User: The target is a nucleotidyltransferase substrate binding protein of the HI0074 family, from Bacillales, and the binder is an antibody Fv.

Target sequence: MEALTIKQQHFLRQYKDWLDQVVEALALVVQFYRDGHEEQGDGLLSETIAGFERFGEENMTMRIIFGQEEERAQEWEQFQQHIYIGQDIPSLTDPIEKIAYITKETLPAFQRWRTIVEATLSET

Starting design: VH: QITLKESGPTLVKPTQTLTLTCTVSGFSLTRGDVHWIRQPPGKALEWLGVILGGGIVKYNAAFMSRLTITKDNSKNQVVLTMNNMDPVDTATYYCARSRPGHHSFDYWGQGTLVTVSS VL: DIQMTQSPSSLSASVGDRVTITCKASQDISNKLAWYQQKPGKAPKLLIYDASSRATGVPDRFSGSGYGTDFTFTISSLQPEDIATYFCQQSKSDPLTFGQGTKLEIK

Computed backbone of the complex, before any changes:
């Protein structure tokens, strides 16, 4: 596979920096729920998840970088399932359940995806 | 115009598996939560479970071992599967919508009566 | 599970009467309560959510109040088309649970 172009490398660095901020935001969401600030937690989570709409299947740069090779495309698709699931978390009836879902499912999936993105950057 | 409609068999024998399909129109299954609720004849409504817009599924613990709820967003279909049916499961089965973050049911299907008997 | 107890189980009233139905939760549900109308052979219709908010298109004569465990549903001036069974539903905790219903008839 040929190396990423300079434009693609720049895009991927910005994406990785944003993923770092997202992982930090998810930790803050959990803290809001633990402190009894459910509305603030829901709001931050919803905004964080909504930010991924522009990085979906319709984004040509994302498709060029992650959509070309079967194994990597599967990893990207699995990550996107956790984005969809993350949209549901504010709809759960119990803040304890929201915390459990983020800590056991969402945050680990985002951290795994961040590792994949970082490895992709290193291979250029 | 938002609509929901239940379809499937109306007669099931004890121990058999019930499969019901809820077909929706006028909203996206990614933007609405779909619940399954049943009403035994002359009795109160019972909540069975929900599939949320993003795909999280939650079940009433009383039925959880026998229930599966799935959906196909592109076909506008939500499917309920209930194993090991018994005569006490005779009821009218409804699918109903709630908006994300809401837990009240603003649109209901017309319901389908499922009778479980030999 | 949160149990919802309605009273009365049935009632008869005249057109123009004020009708009051109560619903009691077995534990605190804050304002997480909805009221539904169900006519024979039909699916339920949402009237009130969050204890006191009317659903879209619901006439002003229908209202709800309450917080915690004790909730009230009121029809301020009963109309002939209001013949139905009315029931409450809590949305505080899974599983979502319903009252047994109140059958309303016109004298």

Where does the antibody sit?

Advisor: On a mostly helical patch around target Asp88, extending through Ser91 to the loop residues Leu92 and Thr93. VH CDR-H2 holds Asp88 with backbone hydrogen bonds, while CDR-H3 meets Ser91. All structures, and all verdicts on whether an edit strengthens, weakens or maintains binding, are computed rather than measured. Numbering runs sequentially along each chain, not by an antibody scheme.

User: What does the first step, VH p.Gly54Met + p.Gly101Gln, do?

Advisor: It scores far below the start, which remains the working design. VH Gly54 in CDR-H2 and Gly101 in CDR-H3 make backbone hydrogen bonds to target Asp88 and Ser91, respectively. The variant cannot be placed reliably on the target. Added side chains may crowd these close approaches, but the pair does not show which edit is responsible.

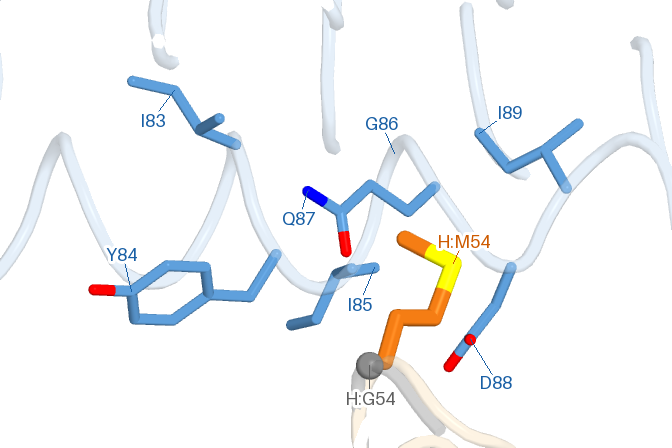
VH p.Gly54Met is laid onto the earlier pose, with the old residue gray, the new one orange and target residues, including Ile85 and Asp88, blue. The close-ups each come from a single predicted structure, whose polar contacts are dashed; the text follows the consensus of the predictions, so the two can differ.

User: And VH p.Arg31Lys + p.Val57Ile?

Advisor: This pair is expected to enhance affinity, and both edits enter the working design. Neither VH position, 31 in CDR-H1 or 57 in CDR-H2, touches the target consistently before or after. Elsewhere, VL Asp94 in CDR-L3 comes to rest against target Thr93. The benefit may be indirect, and this step cannot assign it to either edit.

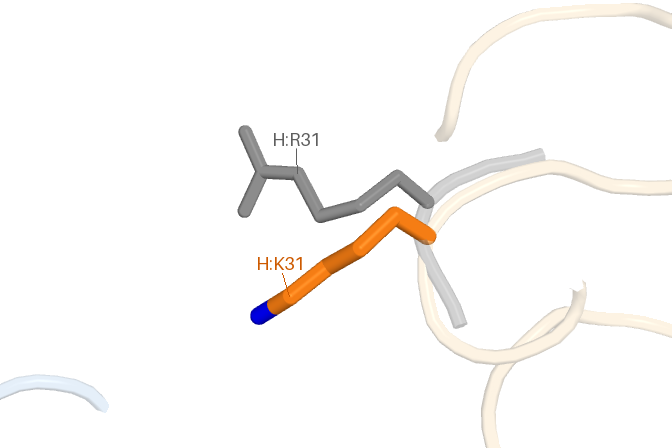
VH p.Arg31Lys is shown with no target residue near enough to draw.

User: What about VH p.His103Asn?

Advisor: It scores above the working design and is carried forward. In CDR-H3, histidine hydrogen-bonds to the backbone of target Ser91 and lies against Ser91 and Thr93. Asparagine keeps the bond without the packing, and VH Thr30 gains a backbone hydrogen bond to target Gln87. A compact polar group seems sufficient here.

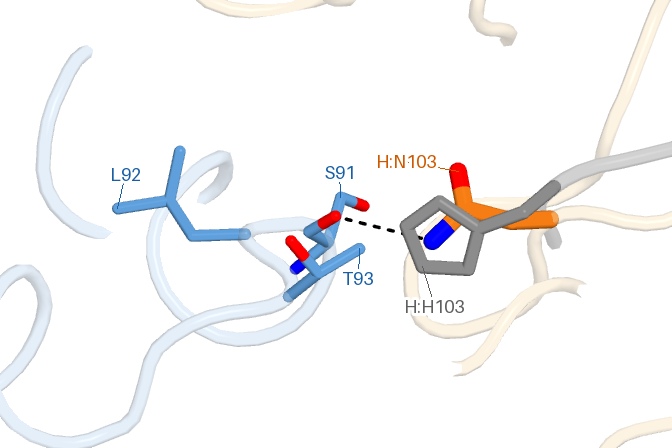
VH p.His103Asn appears beside target Ser91, Leu92 and Thr93.

User: How does VH p.Gly54Tyr fare?

Advisor: It is expected to reduce affinity sharply and is dropped. Glycine's backbone bonds to target Asp88, whereas tyrosine yields no dependable model of the complex. Glycine can adopt backbone angles that other residues resist, so the loop may need that freedom as well as the small size.

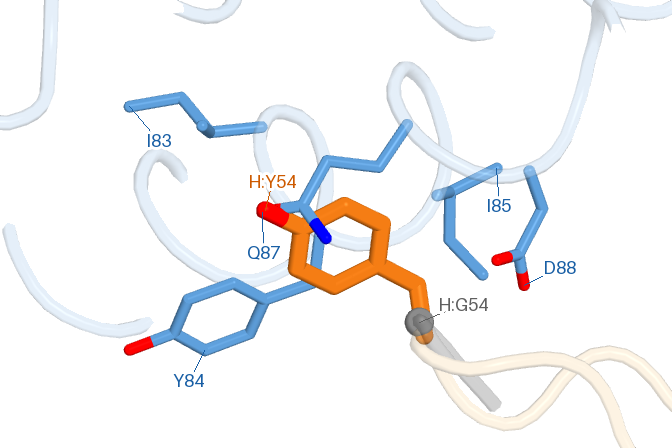
VH p.Gly54Tyr is laid onto the earlier pose near target Tyr84, Ile85 and Asp88.

User: What happens with VH p.Gly101Tyr?

Advisor: The variant scores far below the working design, so glycine stays. The tyrosine hydrogen-bonds to target Ser46 and leans on Ser46 and Pro90. However, the backbone bond to target Ser91 disappears, as does one that the working design has between VL Asp94 and target Thr93. The new contacts apparently cannot repay those losses.

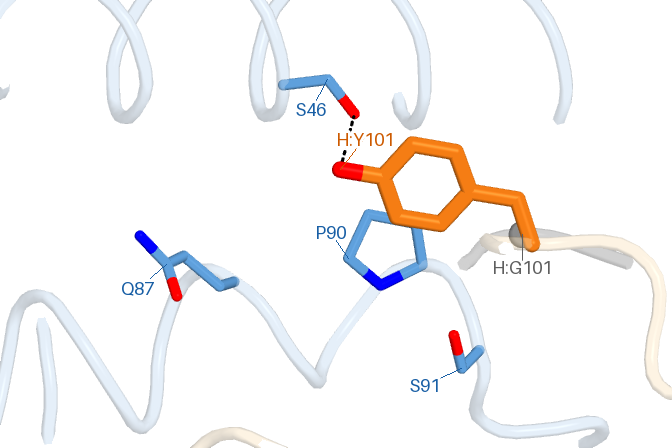
VH p.Gly101Tyr is shown with target Ser46, Gln87, Pro90 and Ser91.

User: And VH p.Gly55Ile?

Advisor: This is expected to reduce affinity greatly and is not kept. In CDR-H2, glycine's backbone bond to target Asp88 gives way to hydrophobic contact with Ile85, and the antibody shifts. VH Lys31 now touches target Tyr84, VH Lys58 bonds to the backbone of target Leu92, and the VH Gly101 backbone bonds to target Asp88.

The shift breaks interactions present in the working design: VH Thr30 with target Gln87, VH Asp33 with target Ser91, and a salt bridge from VH Lys31 to target Glu53. The branched side chain probably pushes the loop out of its preferred seat.

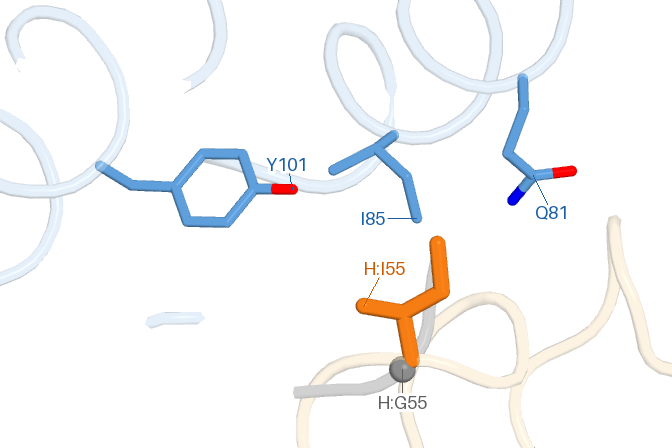
VH p.Gly55Ile is shown near target Gln81, Ile85 and Tyr101, with the old binder laid onto the new pose.

User: What comes of VH p.Leu52His + VL p.Ser93Thr?

Advisor: It scores about level with the working design, which stays unchanged. Like leucine, histidine at this CDR-H2 position rests against target Asp88 and Ser91. In CDR-L3, serine and threonine both only graze target Thr93. The similar contacts fit the similar outcome.

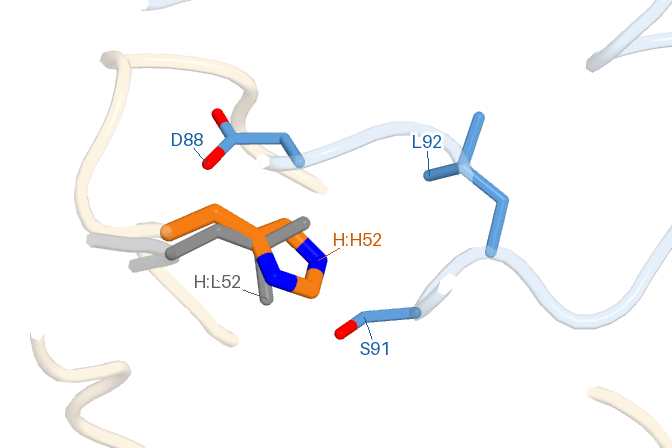
VH p.Leu52His appears beside target Asp88, Ser91 and Leu92.

User: What about VH p.Lys31Arg?

Advisor: It scores below the working design, so lysine is retained. Lysine's salt bridge to target Glu53 is lost, arginine finds no lasting partner, and the backbone bond from VL Asp94 to target Thr93 also goes. Both side chains are positive, so shape or reach presumably matters beyond charge. This supports VH Lys31 in the current design, while the contribution of VH Ile57 remains unknown.

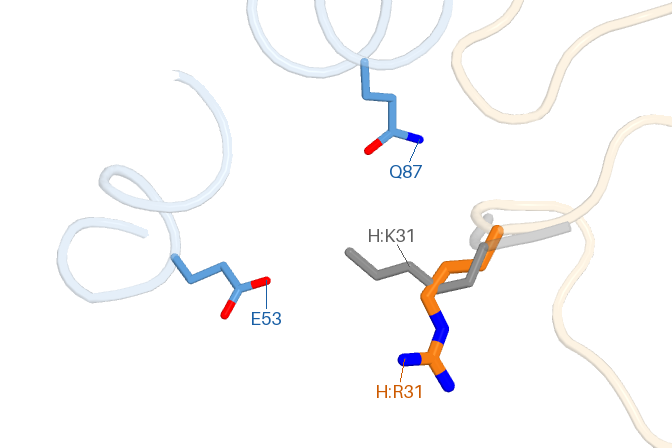
VH p.Lys31Arg is shown with target Glu53 and Gln87.

User: How does VH p.Ile56Trp + p.Lys58Asp do?

Advisor: The pair is expected to reduce affinity severely and is discarded. In CDR-H2, VH Ile56 nestles against target Ile85, Asp88 and Tyr101 and bonds to Asp88 through its backbone, while VH Lys58 forms a salt bridge with target Glu97. No trustworthy arrangement emerges for the variant. Tryptophan may be too bulky and aspartate may repel Glu97, but their effects cannot be separated.

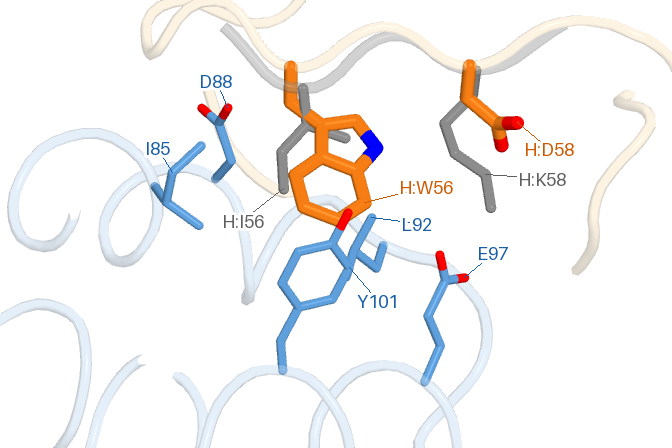
VH p.Ile56Trp + p.Lys58Asp is laid onto the earlier pose near target Ile85, Asp88, Glu97 and Tyr101.

User: And VH p.Lys31Tyr + p.Ile56Tyr?

Advisor: This scores far below the working design, and neither edit is adopted. It removes the charge that pairs with target Glu53 and puts a ring where isoleucine fits against target Ile85 and Tyr101. Either could be costly, and the variant's placement is too uncertain to reveal new contacts.

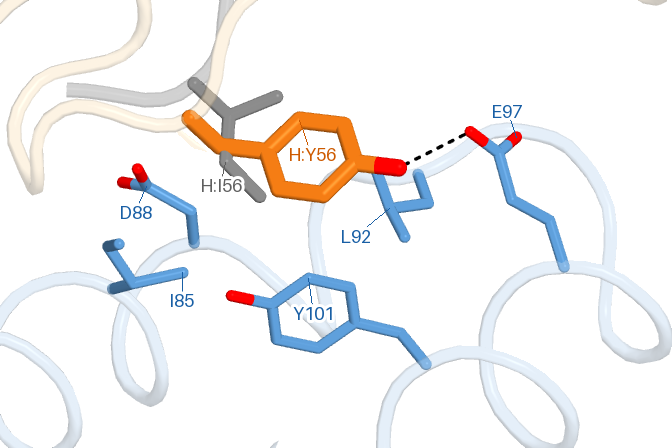
VH p.Ile56Tyr appears with target Ile85, Asp88, Leu92, Glu97 and Tyr101.

User: What does VH p.Leu52Val do?

Advisor: It is expected to reduce affinity steeply, so leucine remains. Leucine lies against target Asp88 and Ser91, but with valine the complex has no reliable structure. Valine is shorter and branches next to the backbone, so it may fall short of the target or distort the loop. The tolerance of histidine suggests that shape matters more than hydrophobicity.

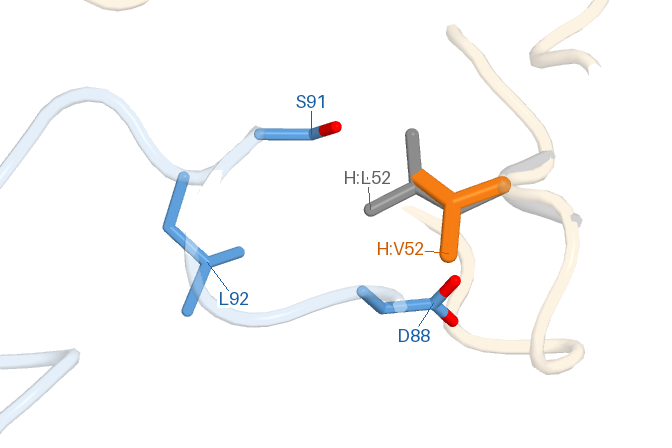
VH p.Leu52Val is laid onto the earlier pose beside target Asp88, Ser91 and Leu92.

User: What about VH p.Gly54Glu?

Advisor: It scores far below the working design and is set aside. Glycine's backbone bond to target Asp88 is again exchanged for an uncertain placement. Repulsion from Asp88 could contribute, but neutral tyrosine also fares badly, so limited room or backbone strain is the likelier common cause.

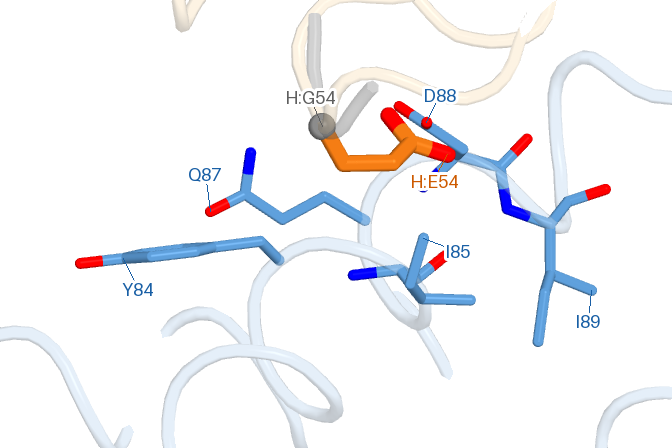
VH p.Gly54Glu is laid onto the earlier pose near target Ile85, Gln87 and Asp88.

User: And VH p.Asp33Asn?

Advisor: This edit is expected to enhance affinity and joins the working design. In CDR-H1, aspartate hydrogen-bonds to target Ser91 but sits close to the likewise negative target Asp88. Asparagine has nearly the same shape and keeps the bond without the charge, which probably relieves repulsion.

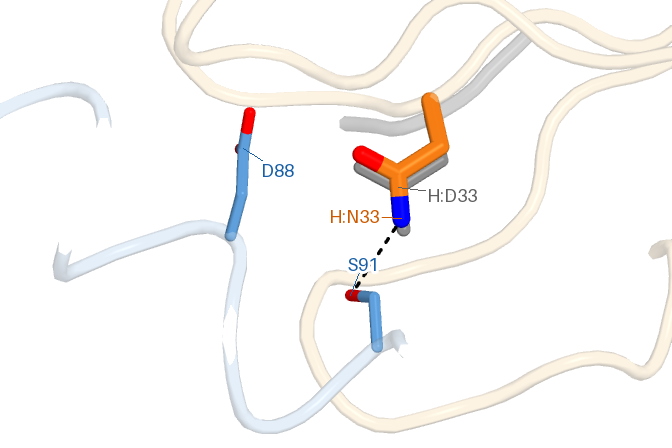
VH p.Asp33Asn is shown with target Asp88 and Ser91.

User: How does VH p.Leu52Asp fare?

Advisor: It scores far below the working design and is not kept. Leucine's contact with target Asp88 and Ser91 has no clear counterpart, because the variant cannot be positioned with confidence. Aspartate is a poor substitute, perhaps because it covers less surface, as valine does, and also brings a negative charge toward Asp88.

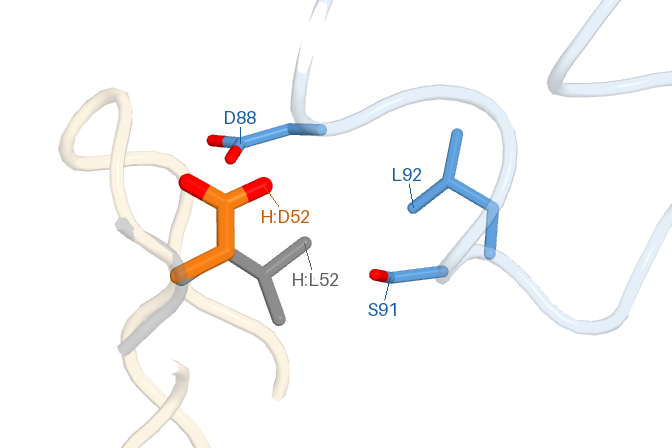
VH p.Leu52Asp is laid onto the earlier pose beside target Asp88, Ser91 and Leu92.

User: Which design is best overall?

Advisor: The one carrying VH p.Arg31Lys + p.Asp33Asn + p.Val57Ile + p.His103Asn, with VL unchanged. It scores far above the start, and its interface is predicted with confidence.

Final design: VH: QITLKESGPTLVKPTQTLTLTCTVSGFSLTKGNVHWIRQPPGKALEWLGVILGGGIIKYNAAFMSRLTITKDNSKNQVVLTMNNMDPVDTATYYCARSRPGHNSFDYWGQGTLVTVSS VL: DIQMTQSPSSLSASVGDRVTITCKASQDISNKLAWYQQKPGKAPKLLIYDASSRATGVPDRFSGSGYGTDFTFTISSLQPEDIATYFCQQSKSDPLTFGQGTKLEIK

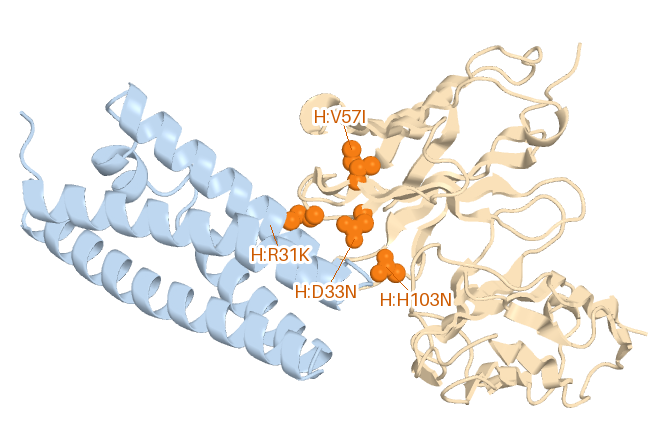
The whole final complex shows the target in pale blue, the binder in pale orange and the side chains that differ from the start as orange spheres.

User: What does this target want from a binder?

Advisor: The predictions favor a CDR-H2 backbone that cradles target Asp88 through VH Gly53, Gly54, Gly55 and Ile56. Beside it, they favor leucine at VH 52, with histidine apparently tolerated, and isoleucine at VH 56 against target Ile85 and Tyr101. Target Ser91 is best met by neutral asparagines at VH 33 and 103 and the backbone of VH Gly101. VH Lys31 and Lys58 pair with target Glu53 and Glu97, respectively, and VL Asp94 hydrogen-bonds to target Thr93.

They disfavor replacing the glycines at VH 54, 55 and 101, even where a larger residue gains contacts. They also disfavor negative charge near target Asp88, valine at VH 52 and arginine at VH 31. Aromatic rings at VH 31 or 56 and aspartate at VH 58 look risky too, though that evidence comes only from paired edits.